# A minibinder against a bacterial ABM domain-containing protein

A lone tryptophan, the only one in the target sequence, marked the binding site on this bacterial ABM domain-containing protein. It lay on a helix among acidic residues, near another helical stretch where small alanine, glycine and serine residues followed further carboxylates.

Target sequence: MTEQILFRNVMKITEGSLEPFREAVRQAIEFVERNGPQIMVRTFIDEQEMRAVSFQLYRNCEDVLRHWEISDPHIRAVSKHCSVEKFEVYGNPSDEVAAGLSQFLSDGRGQIMNPLAGFTRF

Starting binder, 82 residues: DIDEEILELSKKFKSQKEQAAFYRKVKNADRETLKYYFKLIERLIKIVEEDIKKNGASHEDNDFLGFAKFLLEKIKERLESQ

Computed backbone of the complex, before any changes:
Amino acid sequence: MTEQILFRNVMKITEGSLEPFREAVRQAIEFVERNGPQIMVRTFIDEQEMRAVSFQLYRNCEDVLRHWEISDPHIRAVSKHCSVEKFEVYGNPSDEVAAGLSQFLSDGRGQIMNPLAGFTRF
Amino acid sequence: DIDEEILELSKKFKSQKEQAAFYRKVKNADRETLKYYFKLIERLIKIVEEDIKKNGASHEDNDFLGFAKFLLEKIKERLESQ
Repeated sequence: MTEQILFRNVMKITEGSLEPFREAVRQAIEFVERNGPQIMVRTFIDEQEMRAVSFQLYRNCEDVLRHWEISDPHIRAVSKHCSVEKFEVYGNPSDEVAAGLSQFLSDGRGQIMNPLAGFTRF
Repeated sequence: DIDEEILELSKKFKSQKEQAAFYRKVKNADRETLKYYFKLIERLIKIVEEDIKKNGASHEDNDFLGFAKFLLEKIKERLESQ
């Protein structure tokens, strides 16, 4: 089974912060496309609901930790304008990855679902 | 000294980078350091929980408690396995 980890992060955008949120996300995506380890990042927005969703696919847990290390300023910039509503983890996160997500897992916002079957074609 | 350690730990609970990095310190700590961390984190949890009772919880408070309780559980598991 692959070591891949998939995140689904649902964000509630802060009232009045739609444009700065969009700009912070755009800058974060540009940064990680050039510098980050993700195989895929896709973000989607529902402006009427003030909600956004980010899907992130990593080769392994080490790449998750690498992303957190190099992208911390961008993660903080996006976080100024939203809160995490749900954070779902698909794969087998290491304890270090689980530690970095523990804030979301303790209050029902988070879920870990282990692999069953699948493949990635790129 | 203890108060300064508690303050420094709270600063380490703000980002995924810092949470993962501190867990690695916990994972690699010797038994005496683990006992020290356990006391600090237990004290900090109590302080935050008491503040929440008086003033209500912020999102940051709940985020902190999630990480802190995760750490406490992991430390307890290691201390009990020895």

All structures and effects described here came from computation, not from experiment.

In the starting complex, Q16, K17 and A20 of binder helix 2 gathered around target W68, while Y23 lay against target D95, E96 and A99. Binder helix 4 brought F67 and F70 to the stretch from target A98 to S102. In each round, a script made one mutation in the incumbent, the best design so far.

## 1. A21→R

Relative to the incumbent, A21→R made the predicted interaction neither stronger nor weaker. The alanine, on helix 2, had no persistent partner. Arginine formed a salt bridge with target E69, but binder K17 lost its own bridge to that glutamate. One ion pair had apparently replaced another, and the starting design remained the incumbent.

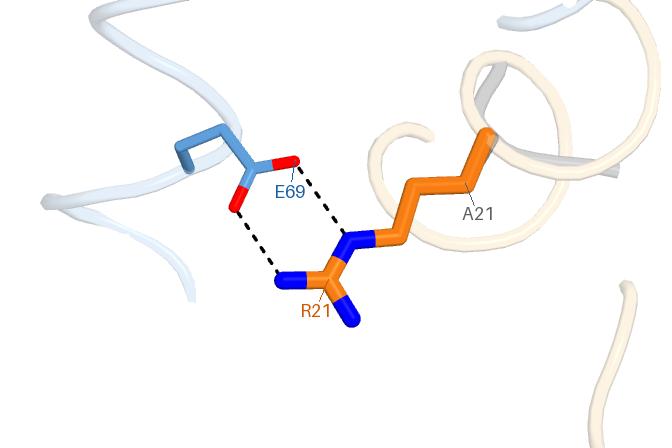
A21→R beside target E69, with the old side chain in gray, the new one in orange and the target in blue. Here and below, any dashes link polar atoms that lie close in one sampled model; the text goes by what most predictions agree on, which may be fewer bonds.

## 2. F67→D

In the model, F67→D appeared to compromise binding. The phenylalanine on helix 4 had rested against target A99. Aspartate instead hydrogen-bonded to target S102 and the backbone of Q103, while binder Q19 lost its hydrogen bond to Q103 and F70 lost contact with target A98. The new bonds probably did not repay the lost packing and the cost of stripping water from a carboxylate. F67 was retained.

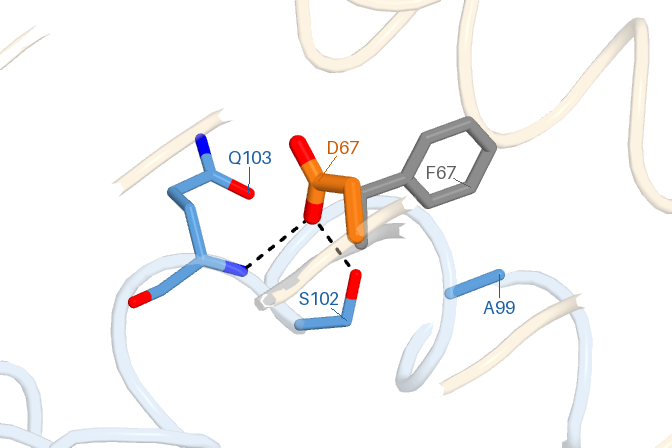
F67→D with target A99, S102 and Q103.

## 3. F70→V

The prediction for F70→V was impaired binding. From helix 4, the aromatic ring had covered target A98, A99 and S102, whereas valine only grazed S102. A short, branched side chain seemed unable to span this patch of small residues. A salt bridge appeared between binder R24 and target E62, but the mutation was discarded.

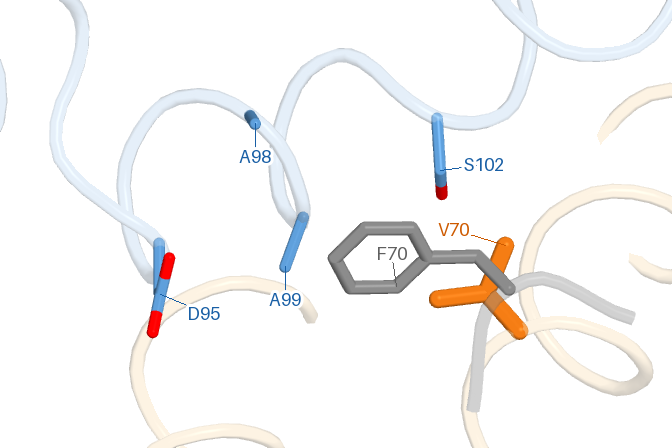
F70→V facing target D95, A98, A99 and S102.

## 4. K17→R

Introducing K17→R left the computed affinity essentially unchanged. Like lysine, arginine at this helix 2 position lay against target W68 and E69 and formed a salt bridge with the latter, although contact with D72 lapsed. Both residues carry a positive charge on a long stem, which may explain their equivalence. Lysine stayed.

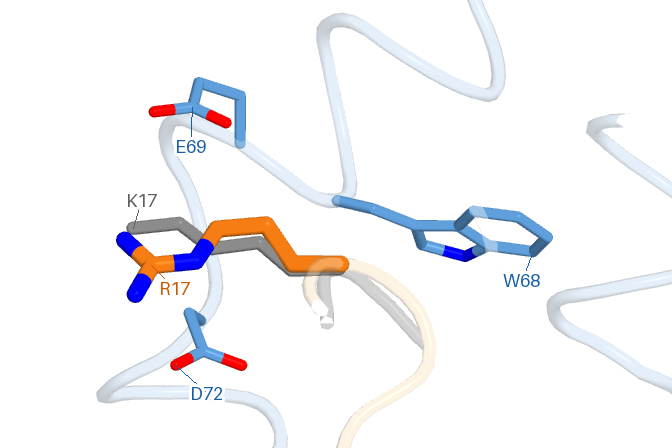
K17→R among target W68, E69 and D72.

## 5. A20→Q

With A20→Q on the binder, predicted binding fell below that of the incumbent. The alanine on helix 2 had sat against target W68. Glutamine kept that contact and reached target L65, hydrogen-bonding to its backbone.

The surrounding contacts also changed. Binder Q16 gained a hydrogen bond to the backbone of target G100, and R24 paired with target E96. However, binder K17 left the tryptophan, and Q19 and Y23 lost their hydrogen bonds to target Q103 and D95, respectively. The larger residue probably disturbed the seating of the helix, and alanine was kept.

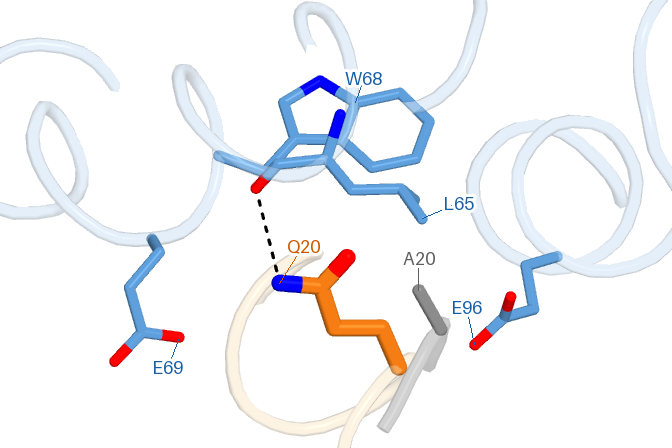
A20→Q with target L65, W68, E69 and E96.

## 6. Q19→K

Compared with the incumbent, Q19→K made the modelled interaction stronger. Glutamine on helix 2 had hydrogen-bonded to target Q103, whereas lysine settled against G100. Glycine leaves the backbone accessible to a long side chain, and a positive charge may have suited the acidic site, although lysine formed no salt bridge. This variant became the incumbent.

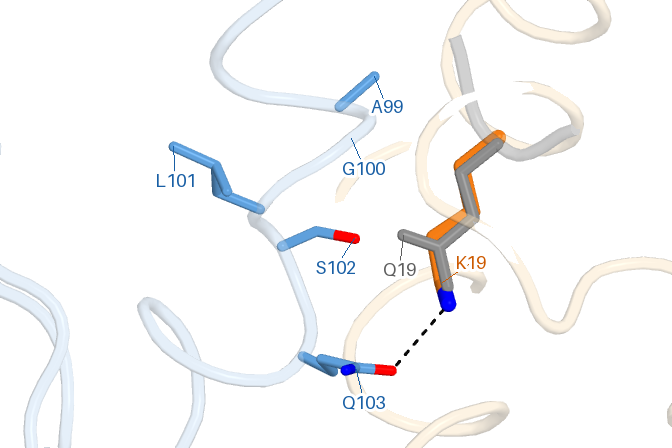
Q19→K along the target stretch from A99 to Q103.

## 7. Q16→M

By calculation, Q16→M appeared to be neutral. Methionine on helix 2 preserved the contacts of glutamine with target W68 and G100 and extended to I75 and L101. Such nonpolar neighbours ordinarily suit methionine, so the contacts did not explain the lack of gain. The mutation was not adopted.

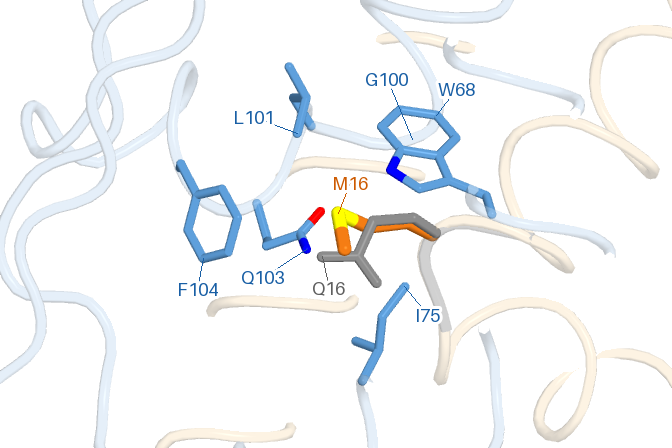
Q16→M near target W68, I75, G100 and L101.

## 8. K17→R

For K17→R, now alongside K19, the model returned essentially unaltered binding. Arginine again lay against target W68 and E69, but its salt bridge went to D72 instead of E69. Either carboxylate seemed an adequate partner, and the incumbent stood.

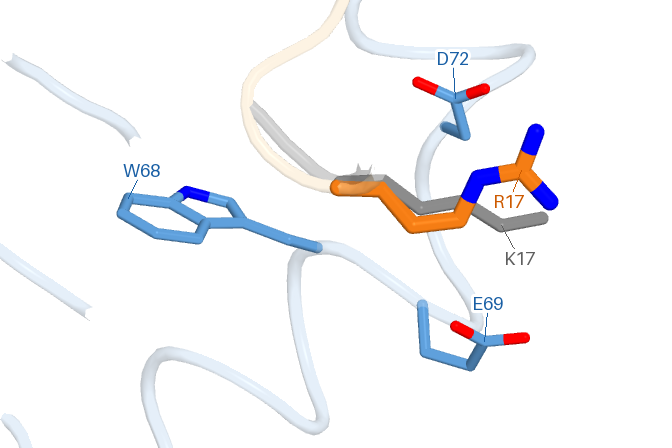
K17→R beside target W68, E69 and D72.

## 9. K19→L

Placing K19→L in the binder decreased its predicted affinity. Leucine touched target G100 as lysine had, and binder E18 regained a salt bridge with target R76. Contact with the glycine was therefore unlikely to be the whole advantage of lysine. Since neutral glutamine had also fared worse, charge or reach was the more plausible source. K19 was kept.

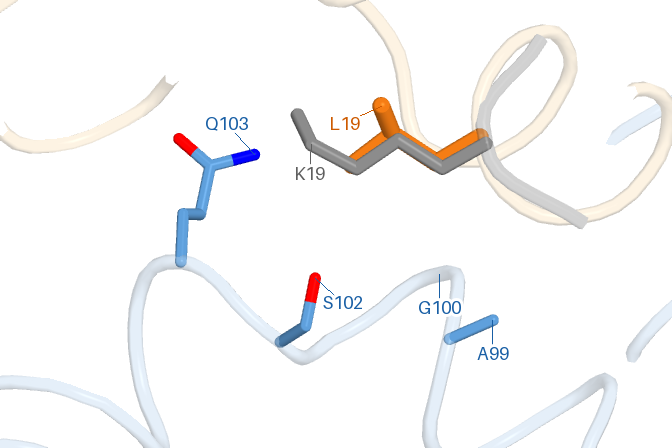
K19→L with target A99, G100, S102 and Q103.

## 10. F70→R

With F70→R, computed binding went down against the incumbent. Arginine still met target A98 and A99 but not S102, and binder Y23 lost its hydrogen bond to target D95. Added packing of binder A20 and R24 against target E96, and of F67 against A99, did not compensate. A flexible, charged chain was apparently a poor substitute for the ring, which stayed.

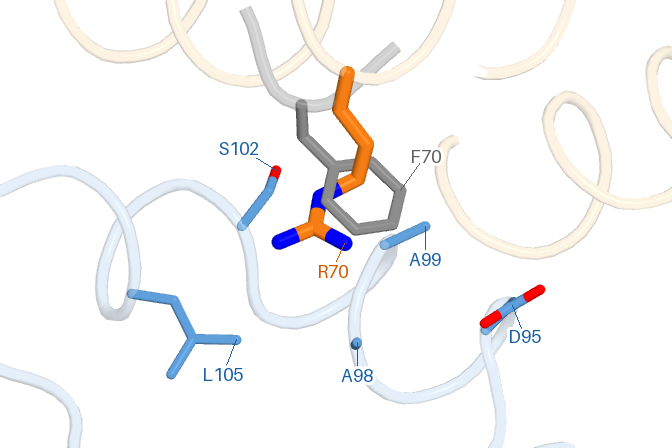
F70→R opposite target D95, A98, A99 and S102.

## 11. H59→Q

H59→Q strengthened the predicted interaction relative to the incumbent. The histidine on helix 4 had made no lasting contact, and glutamine only brushed target loop residues D107 and R109. An amide is compatible with neighbours of either charge, but such faint contacts did not account for the gain. The new incumbent carried both K19 and Q59.

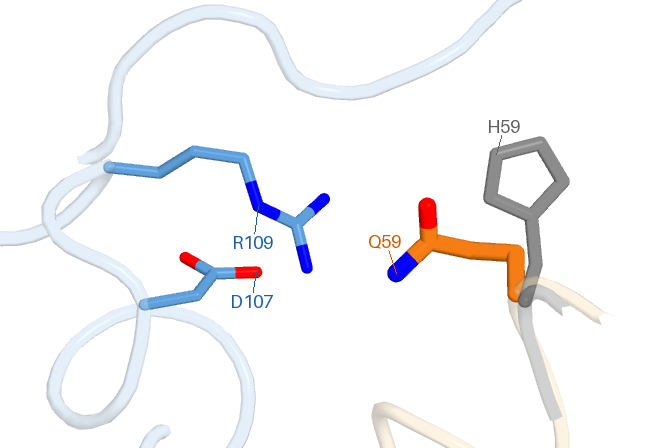
H59→Q near target D107 and R109.

## 12. A21→R

Modelled in the new incumbent, A21→R appeared neutral for binding. Arginine again bridged to target E69 where alanine had lacked a partner, and binder K74 gained packing against target D95. This time no K17 bridge was lost, so competition could not explain both rounds. An ion pair here may simply have earned little more than it cost in lost hydration. Alanine remained.

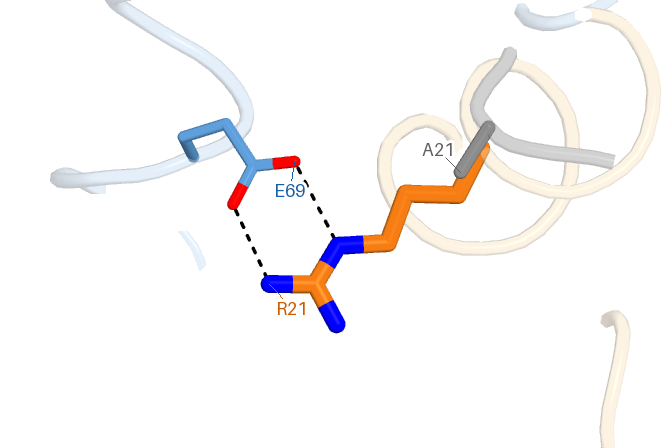
A21→R next to target E69.

## 13. S15→K

The computed result for S15→K was poorer binding. The serine, in a binder loop, had scarcely reached target D72, while lysine lay against it and formed a salt bridge. The contacts gave no reason for the decline. Serine often stabilizes the start of a helix, and one possibility was that it did so for helix 2. The mutation was dropped.

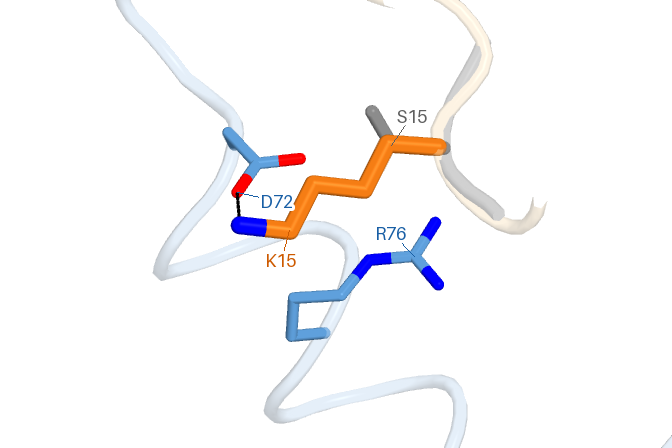
S15→K with target D72 and R76.

## 14. F70→K

Introducing F70→K greatly decreased the expected affinity. Lysine gave up the ring's hold on target A98, A99 and S102 and found no stable contact of its own. Target D95 also lost its hydrogen bond from binder Y23 and its salt bridge with K74. Taken with valine and arginine, this suggested that position 70 needed a broad nonpolar face. Phenylalanine was retained.

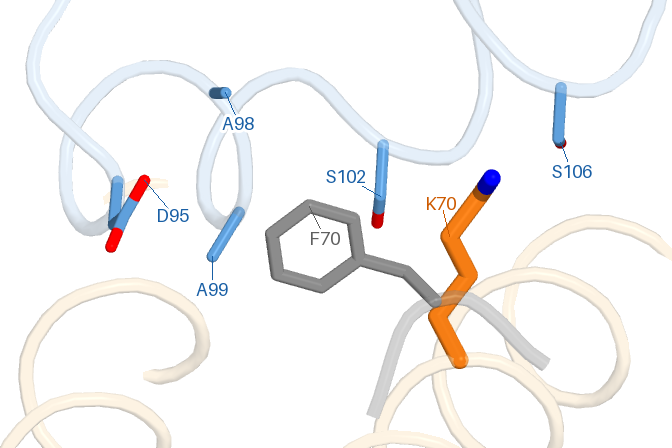
F70→K facing target D95, A98, A99 and S102.

## 15. F67→L

With F67→L on the binder, predicted binding fell far below that of the incumbent. F67 had only skimmed target A99 and S102 in this background, and leucine made firmer contact with A99. Binder K19 also gained a hydrogen bond to target Q103.

Along helix 4, however, binder F70 exchanged target S102 for D95, and D63 lost both its salt bridge with target R109 and its unfavourable proximity to D107. Because aspartate at position 67 had also altered the contacts of F70, the ring may have helped to position its neighbour, though the size of the loss was not fully explained. F67 stayed.

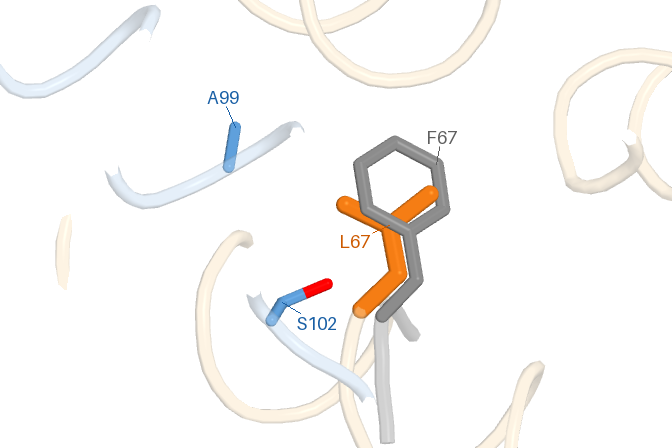
F67→L beside target A99 and S102.

## 16. Q16→M

Against the incumbent bearing K19 and Q59, Q16→M made the modelled interaction neither stronger nor weaker. Methionine once more added target I75 and L101 to the existing contacts with W68 and G100, without evident benefit. Glutamine was kept.

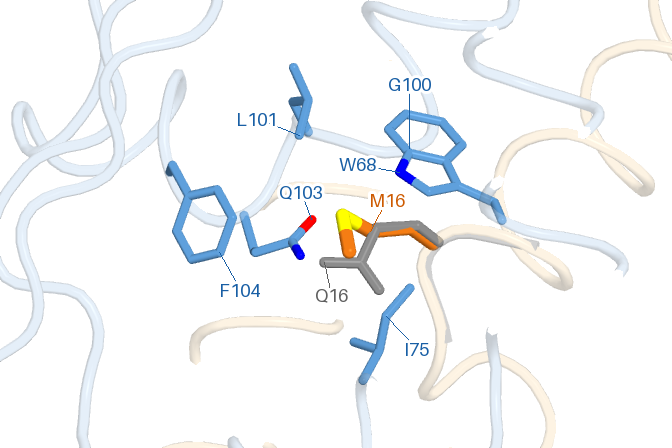
Q16→M among target W68, I75, G100 and L101.

## The final design and the preferences of the site

The best design combined Q19→K and H59→Q. It was predicted to bind far better than the starting design, and its interface was modelled with confidence.

Final sequence: DIDEEILELSKKFKSQKEKAAFYRKVKNADRETLKYYFKLIERLIKIVEEDIKKNGASQEDNDFLGFAKFLLEKIKERLESQ

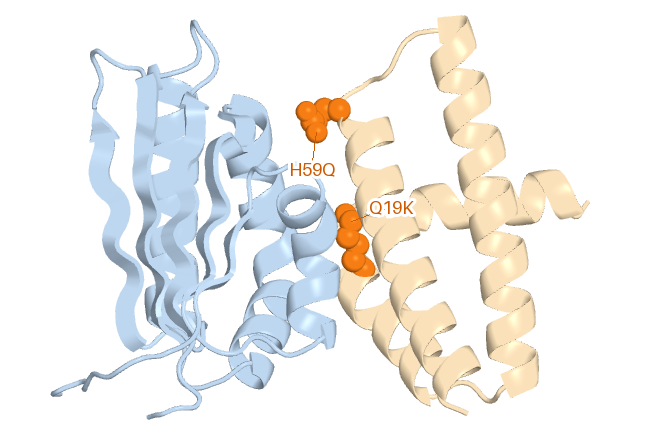
The final complex, with the target in pale blue, the binder in pale orange and the side chains from Q19→K and H59→Q as orange spheres.

Around target W68, the predictions favoured a small residue at binder position 20, with lysine or arginine serving at 17 and glutamine or methionine at 16. Along target A98 to Q103, they favoured aromatic rings at binder positions 67 and 70 and a long, positive side chain at 19. Glutamine was preferred to histidine at 59, near the target loop.

Polar contacts completed the final model, although these positions were never varied. Binder Y23 hydrogen-bonded to target D95, and salt bridges joined binder R24 to E62 and E96, K27 to E96, K74 to D95, and D63 to R109.

The predictions argued against enlarging binder A20 to glutamine, placing leucine at 19, or exchanging F67 or F70 for an aliphatic or charged residue. Despite the acidity of the site, they also gave no support to adding positive charge wherever a salt bridge could form: arginine at 21 brought no computed gain, and lysine at 15 brought a loss.